# Nanobody Mutants Against a Subtilisin-like Serine Protease from Aeropyrum

Target, an Aeropyrum subtilisin-like serine protease (possibly a single domain): MTAGIRLYRVYYSTYNDDVHSRIVEELRSRFGVEVRDHRSTVVREFRFVEVLLGEPGREAEIEEAVKSHGDSVFGVKVEWIDTTR

Starting nanobody, numbered sequentially along the chain: QVQLQESGGGLVQPGSSLRLSCAASGFTSDDYQDHWVRQAPGKGPEWVSIIIRKTGEIGYATSVKGRFSISRDNPSKTLYLQMNSLRPEDSAVYYCARIDFGDTSDSSSDFDMAYRGQGTQVTVSS

The two are predicted to dock like this:
């Protein structure tokens, strides 16, 4: 039996690796969950992380957490993924 | 087949302007972000600018802010980069790239979702 996926896909662009690291750590600590960091081979500054929080309806909270890291963070998009339905 | 094609590069003197174009074809979604990235000889890629299709949000790298302007003409499916007050350190191959969120729902296996053109050379030299 294949288990479903319930998580958030979080996208943003930043040229600052330290800002990216702080975002990942804040998402881990604030939500108490695993965060998986994926890197683009085409646009290195494009960040894609998976937040393994299995609770729907937290998109705005996650978006605010990412945006709070300042003016070097662009194009924040948060997507709830639920393959169990 | 999706495709991005840059044009408009050239050899110019410092202080000149250039306008780069990037023609997009084969994409079927309005859920995307367009980027300009550049790579100078002997250096790693450097992000330049972003424009978000749905929101119109625009961002620039600090090294180009105030001199470069990104825009998009949706009817012609063309992305632009207006480069003013060019400097020798702006010399690079410029790439447009698209992050296509089209079918990024639960069925998507494409973690990168990024596409890039072949690039156009900009050389700023006295």

All structures and binding outcomes described here were predicted by computation, and none was measured experimentally.

## The surface around target Phe46

The first mutant carried I99F, replacing a CDR3 isoleucine that rested against target Phe46. It ranked worse than the starting design, which remained the running best. The mutant could not be placed reliably on the target, so crowding by the larger ring was only a possible explanation.

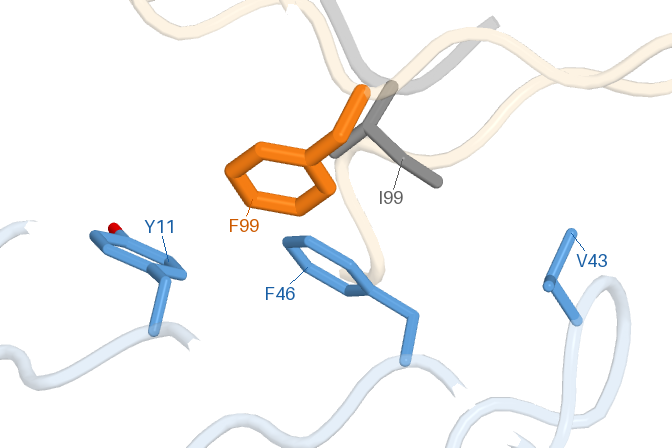
I99F near target Tyr11, Val43 and Phe46, with the old side chain gray, the new one orange and target residues blue. Each close-up shows one of several predicted models, with close polar atoms joined by dashes; the discussion ignores those that don't recur across predictions.

F101I changed a nearby CDR3 residue whose ring touched target Tyr11, Phe46 and Lys77. Predicted affinity decreased. Isoleucine still reached Tyr11 and Lys77 but not Phe46, suggesting that a broad ring was needed to span this patch.

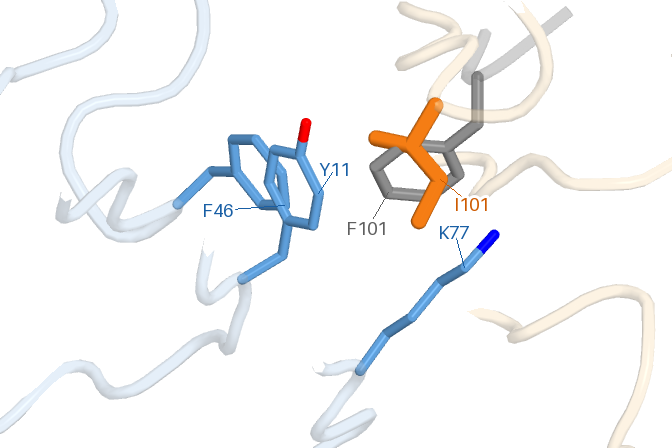
F101I beside target Tyr11, Phe46 and Lys77.

I99Q put a polar amide where the binder's isoleucine met target Phe46. This mutant was expected to be a weaker binder. Glutamine kept the contact but probably suited the aromatic surface less well. Neighboring interactions also shifted, and binder Glu57 lost its hydrogen bond to the backbone of target Gly75.

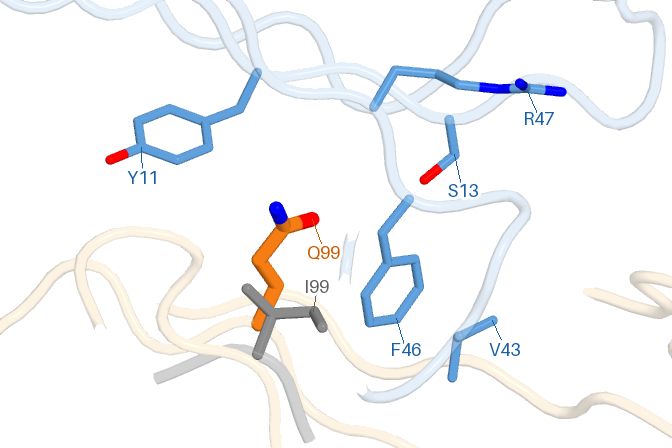
I99Q with target Ser13, Val43 and Phe46.

## The margins near target Phe74, Arg9 and Phe48

G59M added a side chain to a CDR2 glycine that only grazed target Phe74. The ranking was essentially unchanged. Methionine lay against target Ser72 and Phe74, but binder Ile52 and Glu57 lost contact with target Gly75, so gains and losses may have canceled.

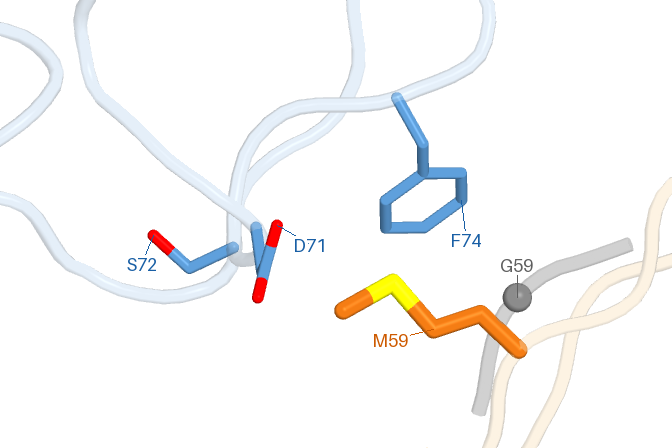
G59M near target Asp71, Ser72 and Phe74.

In CDR3, S108Y replaced a serine that lightly brushed target Arg9. Predicted affinity stayed about the same, and the starting design was retained. Tyrosine made fuller contact with Arg9, which apparently added little.

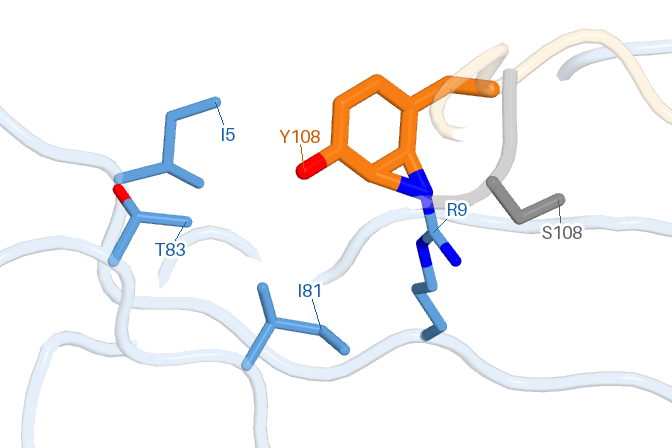
S108Y near target Arg9, Ile81 and Thr83, with the old binder overlaid on the new pose.

D110P altered a CDR3 aspartate that had no persistent target partner. The mutation was predicted to stabilize the complex and was carried forward in the running best. Proline met target Phe48, and the backbone of binder Ser107 gained a hydrogen bond to target Arg9. Because proline restricts backbone rotation, it may have steadied the loop while supplying a nonpolar surface.

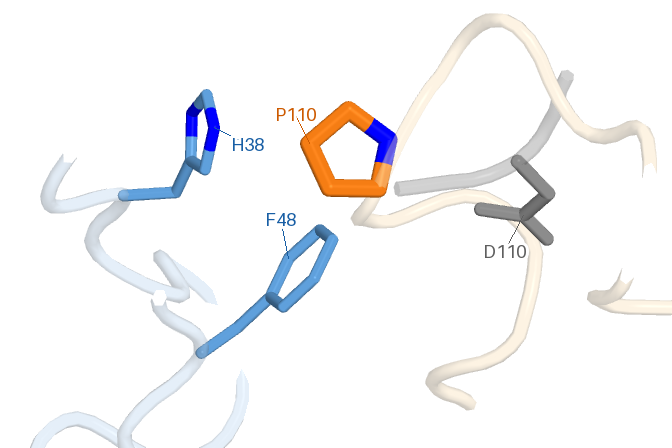
D110P beside target His38 and Phe48, with the old binder overlaid on the new pose.

## The face between target Val43 and Lys77

A97M lengthened a CDR3 alanine that made only glancing contact with target Val42 and Val43. The mutant ranked worse than the running best. Methionine reached Val43, but binder His35 lost that contact and binder Glu57 lost its bond to target Gly75. The added bulk may have displaced existing interactions.

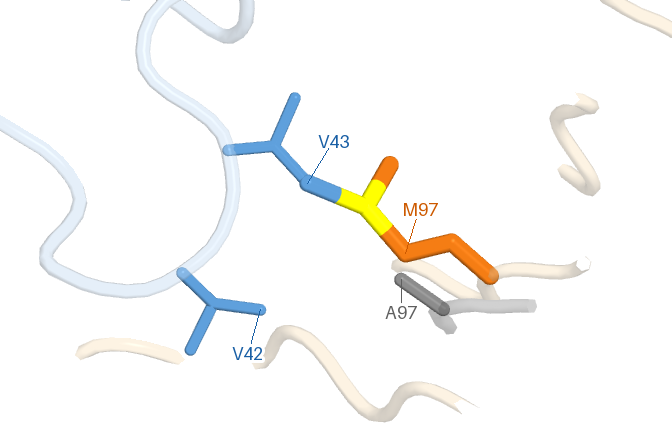
A97M next to target Val42 and Val43.

In CDR1, D31T removed an aspartate that formed a salt bridge with target Lys77. Predicted affinity decreased. Threonine found no lasting partner, and new hydrogen bonds from CDR3 to target Glu79 and Arg9 apparently did not make up for the missing charge pair.

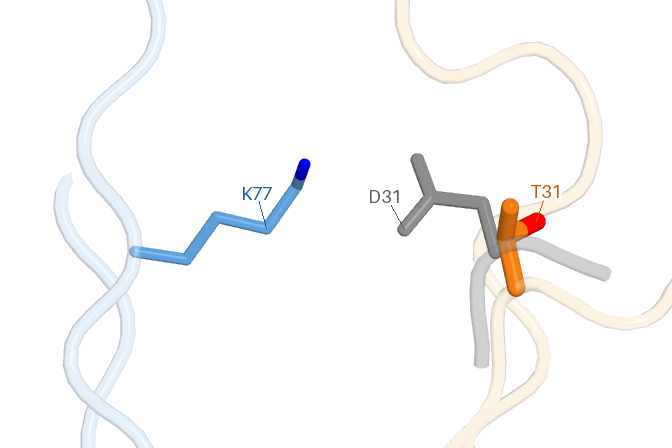
D31T and target Lys77.

F101Y added a hydroxyl to the binder ring that spanned target Tyr11, Phe46 and Lys77. The change was predicted to destabilize the complex. Like isoleucine, tyrosine kept Tyr11 and Lys77 but lost Phe46. Aromatic character alone seemed insufficient, perhaps because accommodating the hydroxyl shifted the ring.

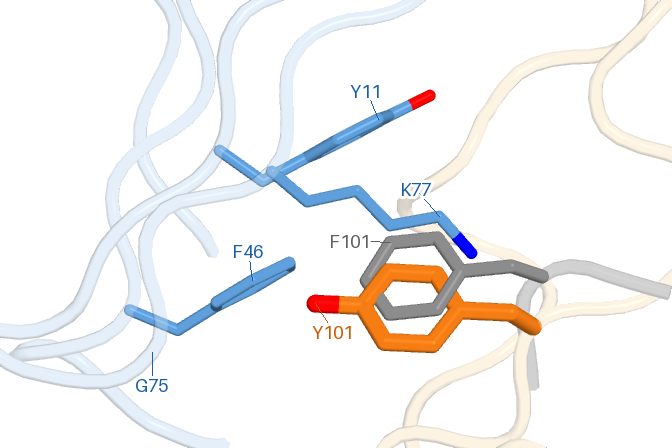
F101Y among target Tyr11, Phe46, Gly75 and Lys77.

F101P exchanged the same phenylalanine for proline. This mutant ranked far worse, and its position on the target was uncertain. Removing the aromatic surface while constraining the backbone could have disrupted CDR3, although no dependable contacts were available to show this.

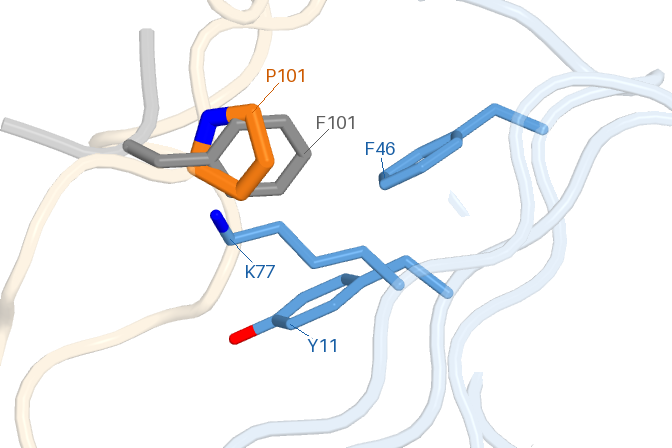
F101P with target Tyr11, Phe46 and Lys77.

I99Y placed tyrosine where binder Ile99 leaned on target Phe46. Predicted affinity decreased sharply. Yet tyrosine touched target Val43 and Phe46 and formed hydrogen bonds to target Ser40 and the Val43 backbone. These contacts did not explain the result, but together with I99F the outcome suggested that an aromatic ring was too bulky here.

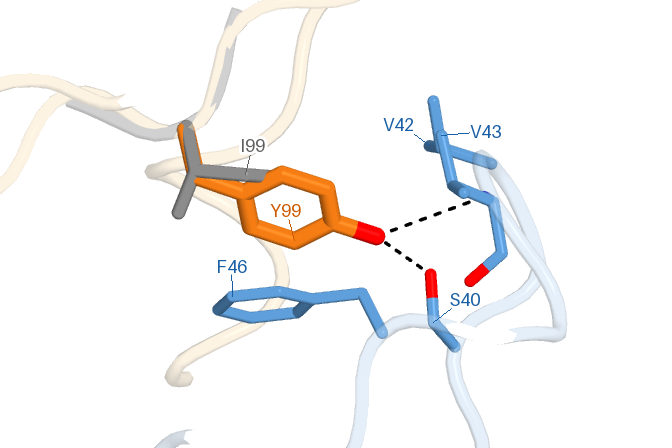
I99Y among target Ser40, Val42, Val43 and Phe46.

H35Q replaced a CDR1 histidine that sat against target Val43. The result was expected to be a weaker binder. Glutamine formed a hydrogen bond with target Ser13 instead, and the bond from binder Glu57 to target Gly75 disappeared. The flat histidine ring probably fitted this space better than a flexible amide.

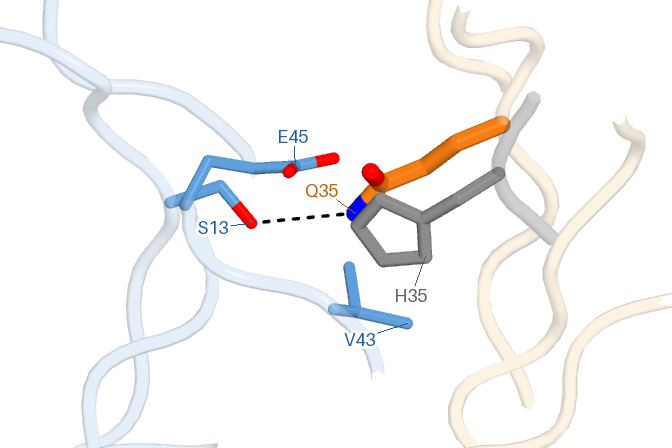
H35Q near target Ser13, Val43 and Glu45.

D31Y substituted tyrosine for the binder aspartate paired with target Lys77. It was predicted to destabilize the complex greatly. Tyrosine lay along the lysine and hydrogen-bonded to it, while binder Ser107 lost its bond to target Arg9. As with threonine, a neutral residue seemed unable to stand in for the negative charge.

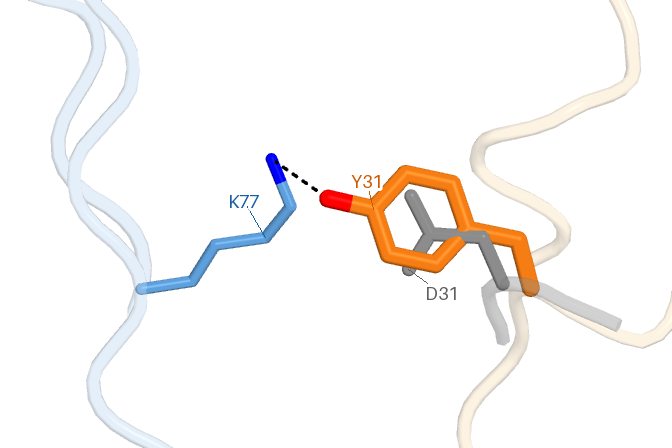
D31Y and target Lys77.

F101E introduced a carboxylate where binder Phe101 contacted target Tyr11, Phe46 and Lys77. The mutant ranked far worse, and no trustworthy bound arrangement emerged. Despite the nearby lysine, placing a charge against aromatic rings would probably have carried a high cost in lost hydration.

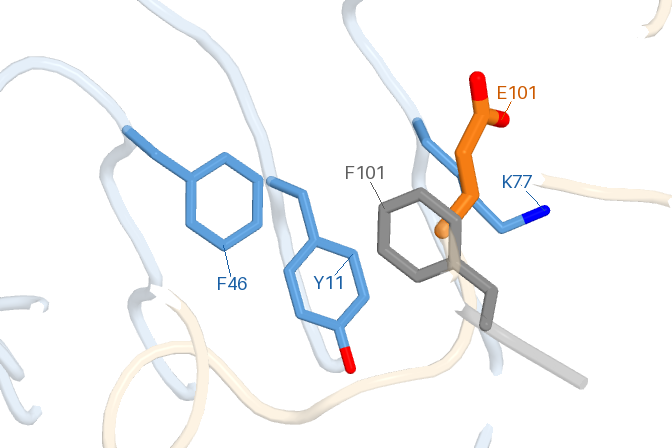
F101E near target Tyr11, Phe46 and Lys77, with the mutant overlaid on the earlier design's pose.

## The loop at target Ser40 and Thr41

F111D replaced a CDR3 phenylalanine that, in the running best, lay across target His38, Arg39 and Ser40. Predicted affinity increased greatly, and this mutant, which also carried D110P, became the running best. Aspartate formed hydrogen bonds with target Ser40 and Thr41, including the Thr41 backbone. Binder Pro110 gained contacts with target Ser40 and Phe46, and binder Thr104 hydrogen-bonded to target Glu79. A small hydrogen-bond acceptor likely matched this hydroxyl-bearing loop better than a nonpolar ring did.

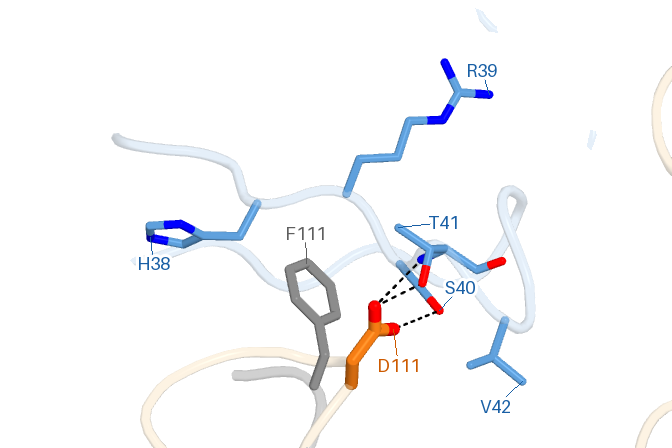
F111D beside target His38, Arg39, Ser40 and Thr41.

## Target Phe74 to Lys77 and the neighboring surface

In CDR2, I52D changed an isoleucine that touched target Gly75. The mutant was expected to be a stronger binder, so I52D joined D110P and F111D in the running best. Aspartate formed a salt bridge with target Lys77, while binder Gln33 gained contact with that lysine and a hydrogen bond to the Gly75 backbone. The lysine apparently favored another acidic partner alongside binder Asp31.

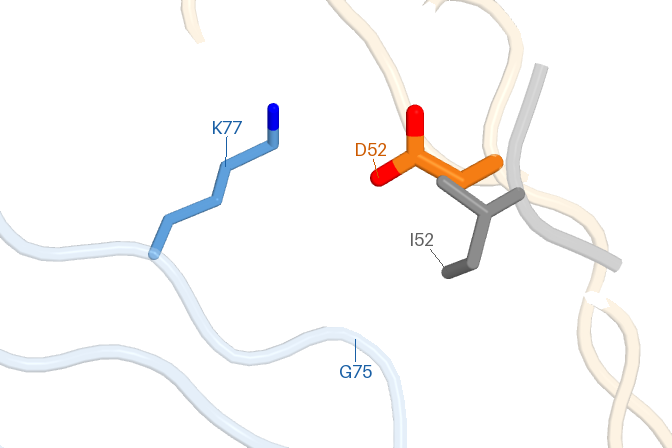
I52D with target Gly75 and Lys77.

I50T put a smaller, polar residue where a CDR2 isoleucine met target Phe74. It ranked far worse than the running best. Threonine still touched Phe74, but binder His35, Glu57 and Thr104 lost contacts with target Val43, Gly75 and Glu79, respectively. Reduced nonpolar coverage of the ring may have unsettled the wider interface.

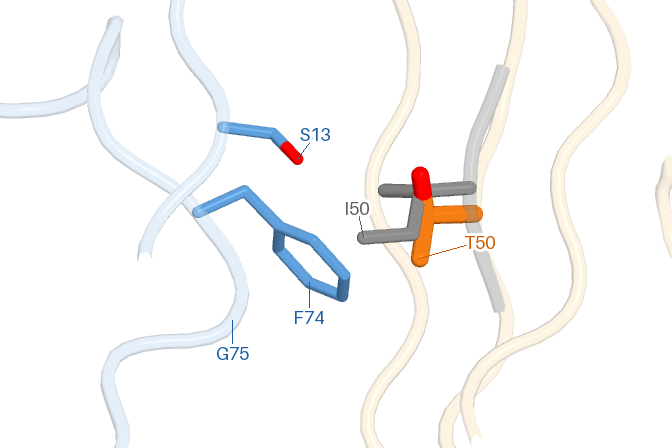
I50T near target Ser13, Phe74 and Gly75.

I99Q was then made in the current running best, where binder Ile99 still rested on target Phe46. Predicted affinity decreased steeply. Glutamine again kept that contact, but binder Asp52 lost its salt bridge to target Lys77, and binder Gln33 no longer lay against the lysine. The loss of these interactions might explain why the penalty was larger than before.

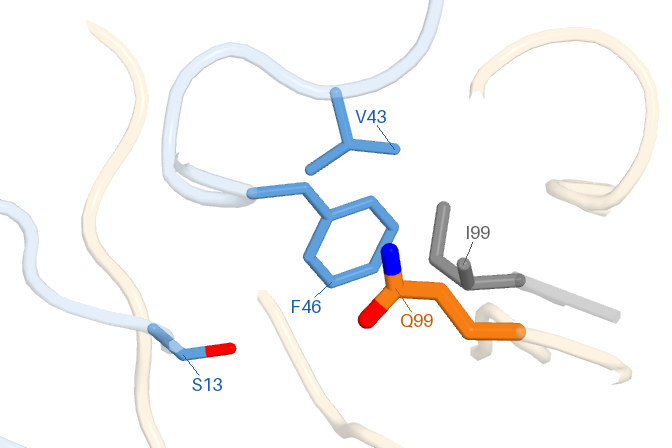
I99Q beside target Ser13, Val43 and Phe46.

## The whole interface

The best design overall combined D110P, F111D and I52D. It ranked far better than the starting design, and its interface was predicted with confidence.

Final sequence: QVQLQESGGGLVQPGSSLRLSCAASGFTSDDYQDHWVRQAPGKGPEWVSIIDRKTGEIGYATSVKGRFSISRDNPSKTLYLQMNSLRPEDSAVYYCARIDFGDTSDSSSPDDMAYRGQGTQVTVSS

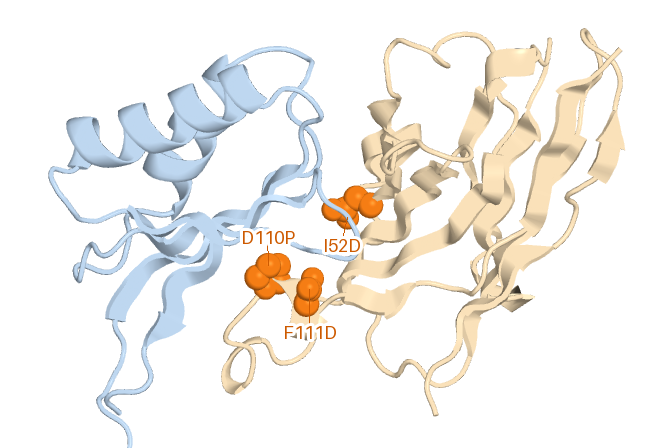
The final complex, with the target pale blue, the binder pale orange and the side chains changed by I52D, D110P and F111D as orange spheres.

The predictions favored closely fitting nonpolar side chains over the target's aromatic residues. Binder Ile50 covered target Phe74, the compact Ile99 met target Phe46, and Phe101 spanned target Tyr11, Phe46 and Lys77. Binder Pro110 added a rigid surface against target Phe46 and Phe48. Near target Val43, binder His35 and the small Ala97 were preferred to the alternatives tried.

Acidic residues were favored where the target offered complementary partners: binder Asp31 and Asp52 paired with target Lys77, and binder Asp111 accepted hydrogen bonds from target Ser40 and Thr41.

On the binder, the predictions argued against aromatic or polar residues at position 99, threonine at 50, neutral residues at 31 and every tested replacement of Phe101. Extra bulk at 59 or 108 brought no clear benefit. Added contact seemed to help only when its chemistry suited the target and the surrounding interactions were largely preserved.